# Reading a Mixed Surface: A Minibinder on an Xcc1710-like Domain

The binder covers a surface where short strands meet a helix. Greasy side chains lie among charged ones of both signs, so a good partner must bury the first and answer the second. The target is an Xcc1710-like domain-containing protein from Alphaproteobacteria, and the sequence shown may be one domain of it. Both the structures and the verdicts on whether a mutation helps, hurts or does nothing to binding come from computation, not measurement.

Target sequence: MVEVKTFGDGSDLQLIHGYGDGGFRVSQERYAGDLFLLPRQATSWNPPAHIDELGAGDLLPLMGDVPPPLLILGAGEAPMHPFFELGNALRGHGVAFEVLSTAAACRTWNVLMSEGRSAAAALVALP

Starting minibinder, 79 residues: EEHELGRYDPERLERRYDEREEKFKGSPEKAARFERLKEEARRKGKEDPEKYGEAYVDLVFVAVNRGADSLEEFFALLR

Folding the sequences together gives this model.
């Protein structure tokens, strides 16, 4: 679990400054491709080619030993798949789950980080 | 084309709230929760609308789906 009150001790929050062109600008770095975020860690990730096939086994190893209470999936420009099975599986591990467009996920992520809240974001890059 | 976060457009903000509200038409409970949280988020967004206004639209949507009755309650769930 990430504590908000310690962010000034040499670790910077991973804030998203831009998205598009197949990647993201996070803090002072550009990441090509799909991205997985924790409050103080950005990791390239390789979801299934068909995002509808994404399962909890693809996500839980990225969240660490104590998963955050919420995972936000940024599932592309206009996600249509409801991901009910994935959400049910994550709930079984104590992780709430929301599917948003990648753009909405980026905006929501930054607010959660500015409020010092614990979450994860799994983001599919937009062209 | 890369998109920068944070540009404020009040007419777009209202369209975004309308779009999100439409998603809850089939659930009177979620629609009522959305309306309450929208008012709370509008107050918070007015404090820094160029930075946080549109992001609060998405946050209200998430909070409604989590069953929170206020933004304060929602943030407490994520501590």
């Amino acid at each position: 679990m990430v504590e908000v009150k310690t962010f000034g001790d040499g670790s910077d929050l991973q804030l998203i400054h831009g998205y598009g062109d197949g990647g993201f600008r996070v803090s002072q770095e550009r990441y090509a491709g799909d991205l997985f975020l924790l409050p103080r860690q950005a990791t390239s990730w390789n979801p299934p080619a068909h995002i509808d096939e994404l399962g909890a086994g693809d996500l839980l190893p990225l969240m660490g030993d104590v998963p955050p209470p919420l995972l936000i999936l940024g599932a592309g420009e206009a996600p249509m798949h409801p991901f009910f099975e994935l959400g049910n599986a994550l709930r079984g591990h104590g992780v709430a789950f929301e599917v948003l467009s990648t753009a909405a996920a980026c905006r929501t992520w930054n607010v959660l980080m500015s409020e010092g809240r614990s979450a994860a974001a799994a983001l599919v890059a937009l062209p | 084309e890369e998109h920068e976060l944070g540009r404020y457009d009040p007419e777009r903000l209202e369209r975004r709230y309308d779009e999100r509200e439409e998603k809850f038409k089939g659930s009177p409970e979620k629609a009522a929760r959305f309306e309450r949280l929208k008012e709370e988020a509008r107050r918070k967004g007015k404090e820094d609308p160029e930075k946080y206004g549109e992001a609060y639209v998405d946050l209200v949507f998430v909070a409604v789906n989590r069953g929170a009755d206020s933004l304060e309650e929602f943030f407490a769930l994520l501590r």

In the starting model, the binder's first strand runs beside target H17 to Y19, with E2 in a salt bridge to target R25. Binder helix 3 crosses target R107, L100, E98 and A96, and helix 4 covers target L112, R117, P69 and L70. This is the first working design.

## Helix 4, beside L112 and R117

Bottom line on R16K/F74Y/R79A: poorer predicted binding. The working design stays. Binder F74, on helix 4, packs on target L112; R16, on helix 1, sits near the like-charged target R107; and R79, at the chain end, only grazes target R117. The model yields no reliable placement for this candidate, so its new contacts cannot be read. One likely cost is the hydroxyl that F74Y brings to greasy L112; R16K merely keeps the positive charge near R107.

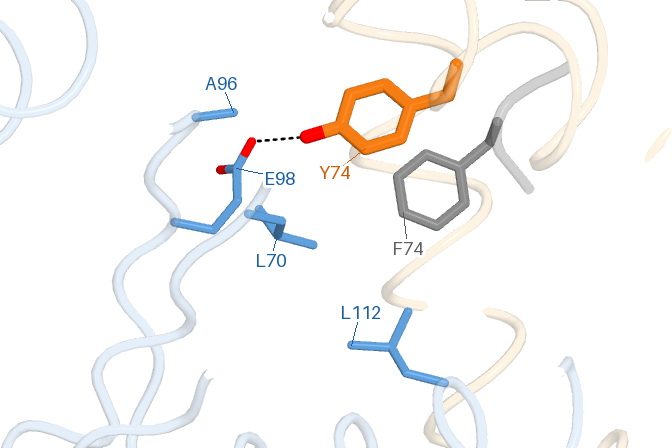
Close-up of F74Y, with the old side chain in gray, the new one in orange and target residues L70, A96, E98 and L112 in blue. Only one of the repeated predictions is pictured each time, with dashes for its possible hydrogen bonds; the text goes by what most predictions agree on, which may be fewer bonds.

A55E/F75Q/L78D is predicted to weaken binding to the target by a wide margin, and is not carried forward. Binder A55, on helix 3, packs on target R107. On helix 4, F75 packs on target L112, E115 and R117, while L78 packs on P69, L70 and R117. No dependable pose emerges. Polar Q75 and charged D78 probably suit the greasy part of this patch badly, whatever E55 might offer R107.

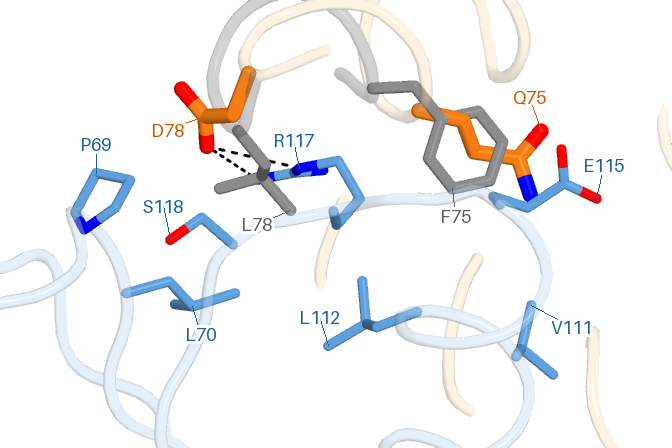
Close-up of L78D and F75Q, with target residues P69, L70, V111, L112, E115, R117 and S118.

## The strand edge, from H17 to R25

For the E2L/D58W variant, we'd expect binding to be weaker than the working design's, which is kept. Binder E2, on strand 1, forms a salt bridge with target R25, though it also lies near the like-charged D21. Binder D58, on helix 3, pairs with target R107 and packs on A104. Both replacements are uncharged, so the likely loss is two salt bridges, but the model gives no trustworthy pose to confirm it.

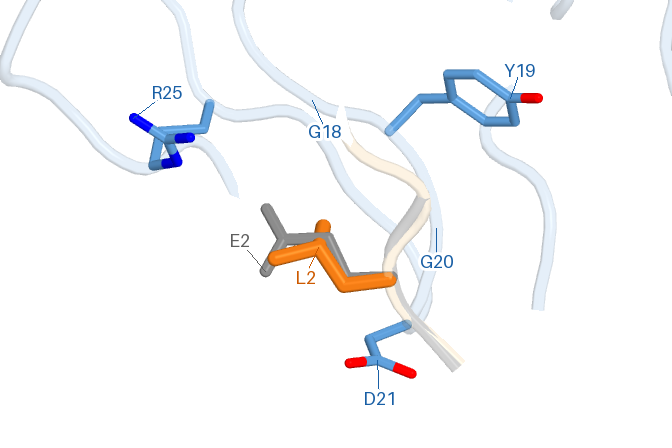
Close-up of E2L, with target residues G18, Y19, G20, D21 and R25.

What is modeled in this case is H3W/L5D/F75D, and it appears to impair predicted binding; the working design stands. Binder H3 and L5 share strand 1. H3 packs on target Y19, L5 packs on I16, H17, Y19 and C106, and each also makes a backbone hydrogen bond. F75 is the helix 4 residue met above. The candidate's contacts cannot be resolved, but two acids replacing greasy side chains are a plausible cause.

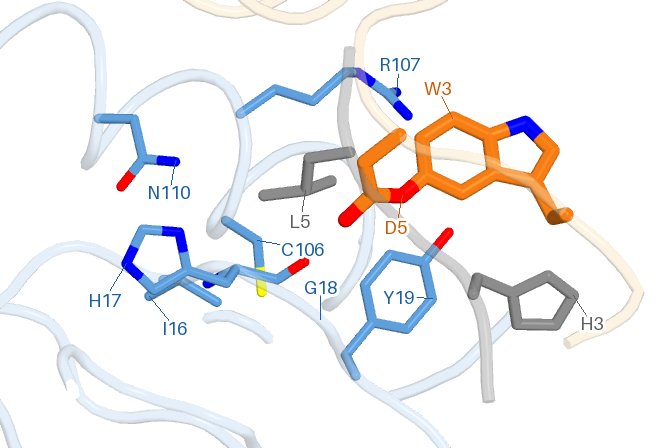
Close-up of L5D and H3W, the variant laid onto the earlier design's pose, with target residues I16, H17, G18, Y19, C106, R107 and N110.

## Helix 3, across R107 and L100

If E54D/N65Y/L78R is tested, it should come out far behind the working design, according to the prediction, so nothing changes. Binder E54 and N65 are on helix 3: the first forms a salt bridge with target R107, the second just brushes E98. D54 keeps the negative charge on a shorter side chain. L78R puts a positive charge where leucine packs on P69, L70 and the already positive R117, a likely source of trouble. No settled pose is available to test that reading.

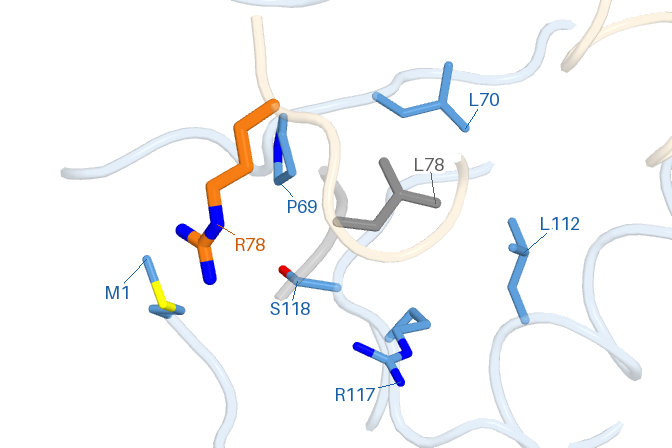
Close-up of L78R, the variant laid onto the earlier design's pose, with target residues M1, P69, L70, L112, R117 and S118.

It seems that the A55L/V62L variant binds the target less strongly than the working design in the prediction, and it is dropped. Both positions lie on binder helix 3, A55 against target R107 and V62 against E98 and L100. Both new side chains are greasy but larger, so crowding is possible; without a reliable pose it remains a guess.

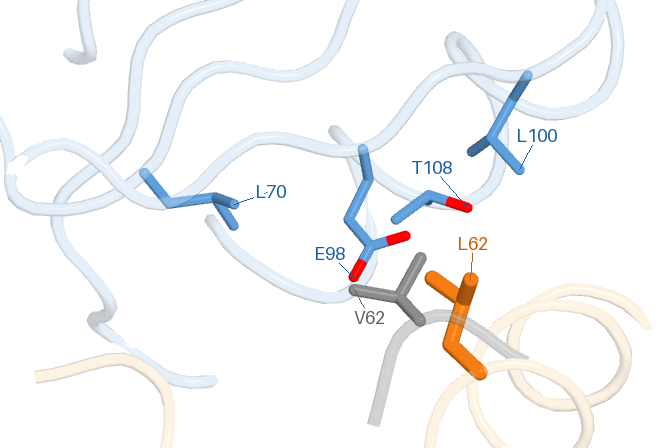
Close-up of V62L, with target residues L70, E98, L100 and T108.

## The strand edge at its tip

Bottom line on E1K/R79T: poorer predicted binding, and the working design is retained. Binder E1 precedes strand 1 and makes its hydrogen bond to target D21 through its backbone. A lysine there should, on charge alone, suit D21 better than glutamate, so the result is not explained by that contact. R79 has little contact to lose, and the new pose is too uncertain to help.

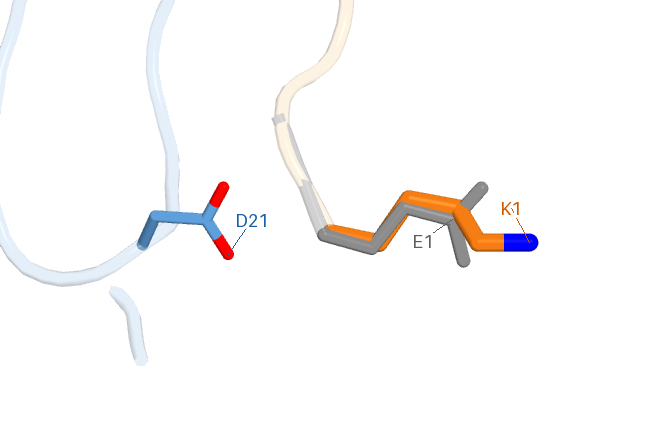
Close-up of E1K, with target residue D21.

H3I/L59H is predicted to weaken binding to the target by a large margin, so the working design carries on. On strand 1, isoleucine replaces the aromatic ring of binder H3, which packs on target Y19. On helix 3, L59 lightly touches target T108, V111 and L112, and histidine is more polar than that greasy neighborhood favors. Either change could matter; no firm pose separates them.

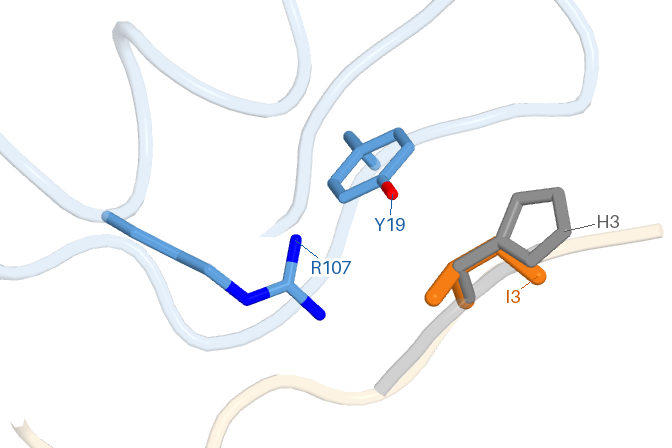
Close-up of H3I, with target residues Y19 and R107.

For the E2R/F74W variant, we'd expect binding to be weaker than the working design's, and the candidate is set aside. E2R replaces the acid that pairs with target R25 by another positive charge, a probable source of repulsion. F74W enlarges the helix 4 ring that packs on target L112. The model does not place either new side chain with confidence.

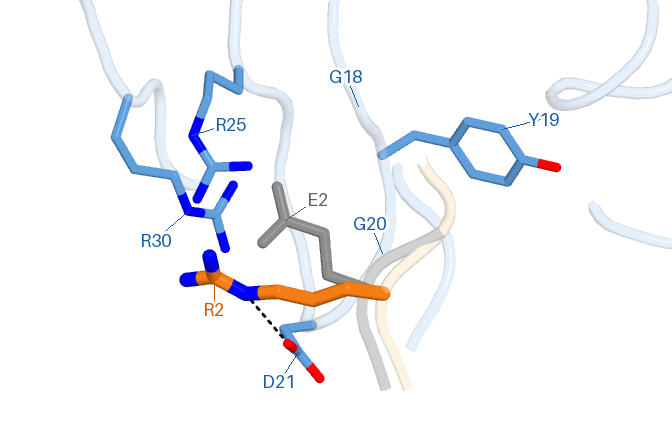
Close-up of E2R, with target residues G18, Y19, G20, D21, R25 and R30.

## Helix 3, from R107 to A96

What is modeled in this case is A55G/F61Y, and it appears to enhance predicted binding to the target by a large margin. Both mutations enter the working design. On helix 3, G55 gives up the packing of binder A55 on target R107 and now only skims R107, T108 and V111. Y61 still packs on target L100, as F61 did. Elsewhere, binder L5 gains packing on R107, perhaps because the smaller glycine leaves room. The contacts do not account for so large a gain, nor show which mutation matters.

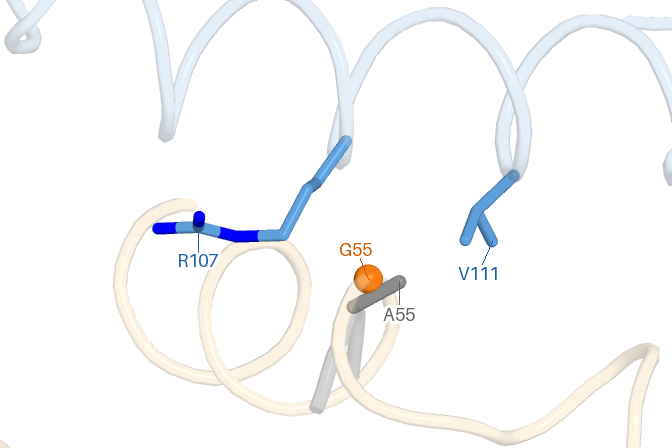
Close-up of A55G, with target residues R107 and V111.

If E1Q/R66M is tested, it should come out ahead of the working design, the model predicts, and the pair is adopted. Q1 keeps the backbone hydrogen bond to target D21. At binder position 66, on helix 3, arginine packs on target A96 and E98 but lies near the like-charged R91; methionine packs on A96 and L70 instead. Binder F74 also regains L112. Trading a misplaced charge for a greasy side chain may help, though E1Q is not tested separately.

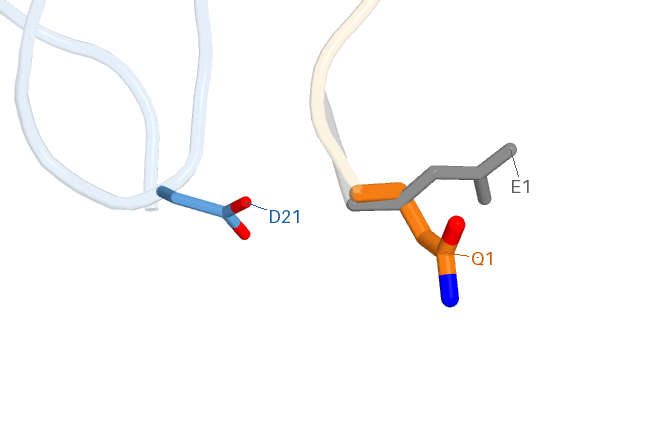
Close-up of E1Q, with target residue D21.

## Helix 4, between E115 and R117

It seems that the F75V/A76E variant binds the target far less strongly than the working design, by prediction, so neither mutation is kept. V75 still packs on target R117 but loses E115 and the backbone hydrogen bond to R117. E76 finds no steady partner, where A76 grazed R117. Binder L59, M66 and F74 lose packing on V111, L70 and L112 respectively. The smaller valine probably covers too little here.

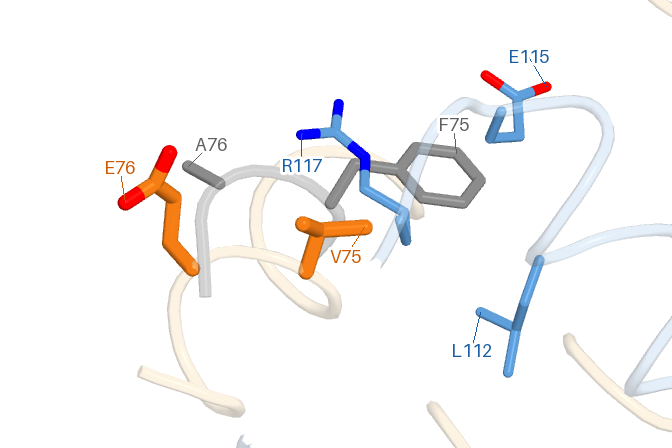
Close-up of F75V and A76E, with target residues L112, E115 and R117.

Bottom line on E54F/V62L/A76L: much poorer predicted binding, and the working design remains. On helix 3, F54 still packs on target R107, as E54 does, and L62 keeps E98 while adding I72. L76 grazes R117 just as alanine did. Binder M66 loses L70. Removing the negative charge beside R107 may hurt, but the contacts do not explain the size of the drop.

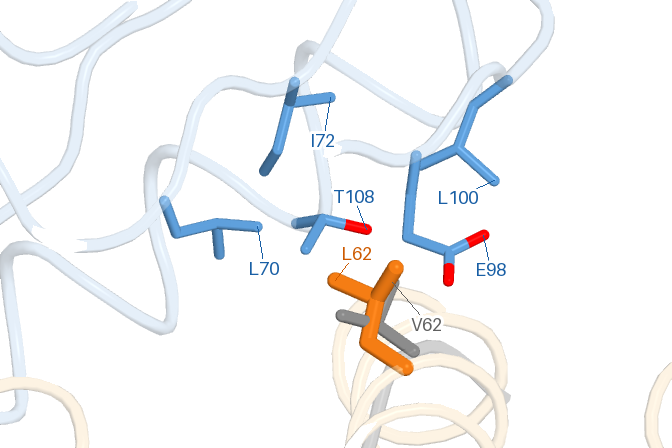
Close-up of V62L, with target residues L70, I72, E98, L100 and T108.

## The outer helices and the strand

E2K/R16N/R79K is predicted to weaken binding to the target, and the working design is unchanged. K2 loses the salt bridge with target R25 and merely brushes target M1 and E3. N16 escapes the like charge of R107 but finds no steady contact, and K79 touches R117 and S118 as lightly as arginine did. The pose shifts: binder Q1 and H3 lose their contacts with D21 and Y19, while E50 gains a salt bridge with target K5. Like charges at K2 and R25 are a probable cause.

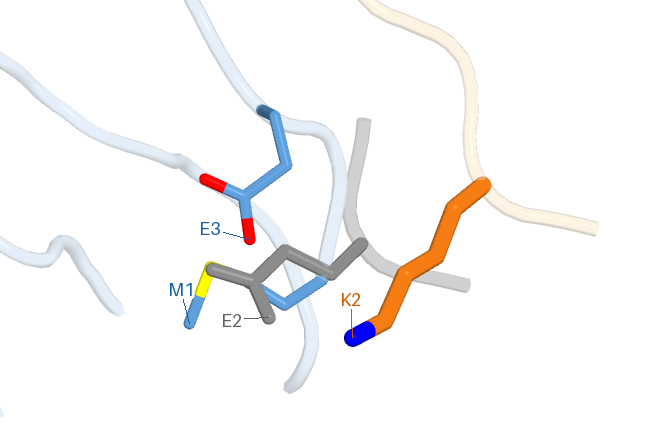
Close-up of E2K, the old binder laid onto the new pose, with target residues M1 and E3.

For the A41L/G45A/E47K variant, we'd expect binding to be stronger than the working design's, and all three mutations are carried forward. They sit on binder helix 2, with no steady target contact before or after. Binder V62 gains I72 and R12 is no longer near the like-charged R107, but M66 loses L70 and L78 loses its backbone hydrogen bond to S118. This mixed balance does not explain the predicted gain.

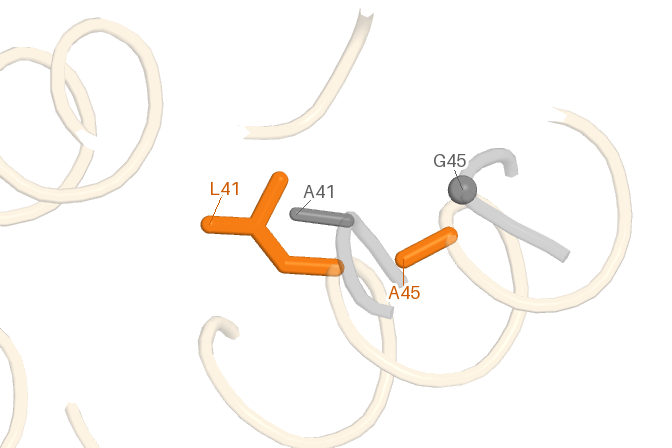
Close-up of A41L and G45A, where no target residue is close enough to be drawn.

## Helix 3 and its neighbors, from L100 to I72

What is modeled in this case is R20F/F74W, and it appears to impair predicted binding severely; the working design holds. Binder R20, on helix 1, brushes target L100 and A104, and F20 loses even that. W74 keeps L112 and adds L70, and binder Y56 gains E115, while L5 loses G18. These contacts do not explain the large drop.

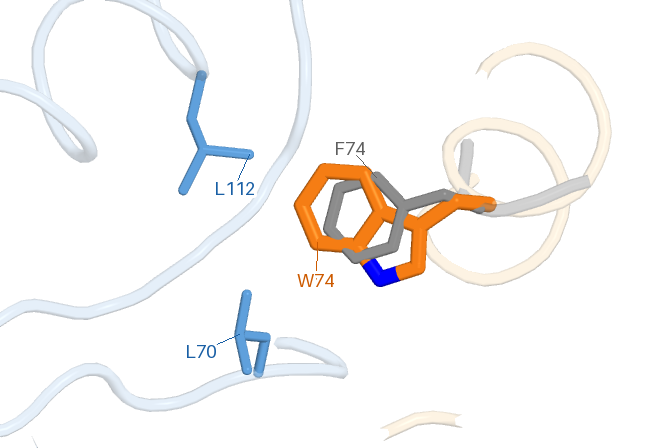
Close-up of F74W, with target residues L70 and L112.

If G55A/V62R is tested, it should come out far behind the working design, by prediction, and it is rejected. G55A restores the starting residue near target R107. V62R replaces a greasy side chain packed on target I72 and E98; its charge could suit E98 but probably not I72. The model finds no dependable pose.

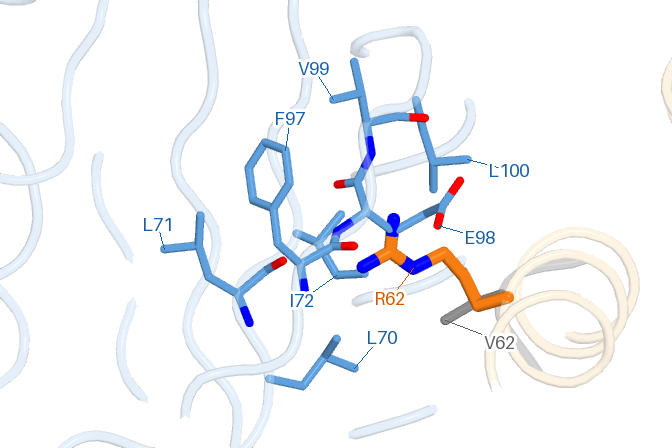
Close-up of V62R, the variant laid onto the earlier design's pose, with target residues L70, L71, I72, F97, E98, V99 and L100.

It seems that the H3Y/V62I variant binds the target less strongly than the working design in the prediction, so it is not adopted. Y3 keeps both the packing and the backbone hydrogen bond to target Y19. I62 keeps I72 and E98 and adds L70, and L78 regains its bond to S118. However, binder L5 loses G18 and R107, which may offset those gains.

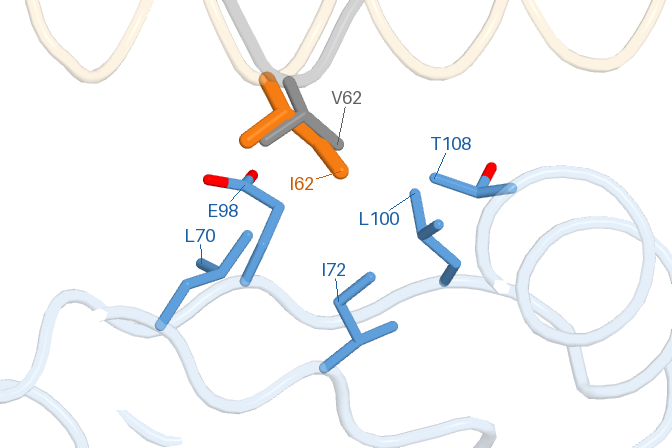
Close-up of V62I, with target residues L70, I72, E98, L100 and T108.

Bottom line on E4L/G55D: much poorer predicted binding, and the working design is kept. L4, on strand 1, loses the light touch of E4 on target H17 and G18. D55 gains a salt bridge with target K5 and packs on R107, but the pose shifts. Binder E2 loses its salt bridge with R25, and Q1 its bond to D21. The new charge pair probably does not repay those losses.

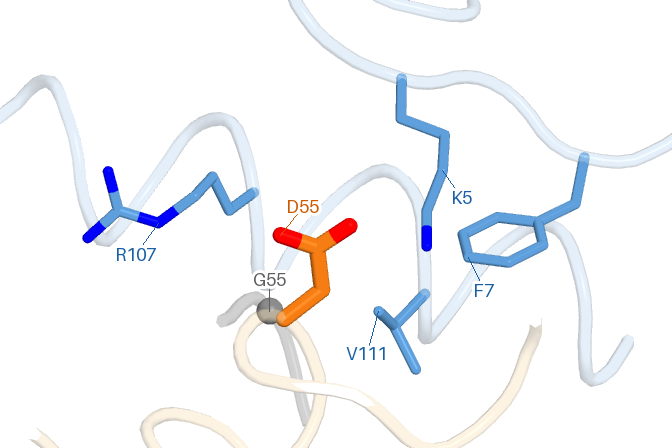
Close-up of G55D, with target residues K5, F7, R107 and V111.

The overall best is therefore the starting design plus A55G/F61Y, E1Q/R66M and A41L/G45A/E47K, predicted to bind far better than the start.

Final design: QEHELGRYDPERLERRYDEREEKFKGSPEKAARFERLKEELRRKAKKDPEKYGEGYVDLVYVAVNMGADSLEEFFALLR

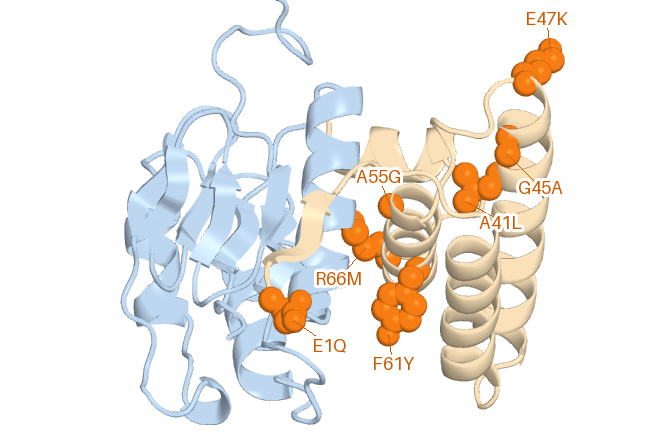
The whole final complex, with the target in pale blue, the binder in pale orange and the side chains that differ from the start as orange spheres.

## What this surface wants from a binder

Every candidate joins at least two mutations, so these lessons are what the predictions favor, not proof about single residues.

On strand 1, they favor an acid at position 2 to pair with target R25; leucine, arginine and lysine all appear in weaker candidates. Histidine at 3 and leucine at 5 suit the stretch from H17 to Y19, and even tyrosine at 3, which keeps its contacts, comes in a losing pair.

On helix 3, acids at 54 and 58 answer target R107. Glycine at 55 belongs to the strongest gain, and every other residue tried there after it or before it accompanies a loss. Tyrosine at 61 packs on L100, valine at 62 lies against I72 and E98, and methionine at 66 meets A96. Leucine, isoleucine and arginine at 62 bring no predicted benefit in the company tried.

On helix 4, phenylalanine at 74 and 75 and leucine at 78 cover L112, E115, R117, P69 and L70. Polar, charged or undersized replacements at 75, and charges at 78, are best avoided. The helix 2 changes are a reminder that a predicted gain can arise away from the interface, for reasons the contacts do not reveal.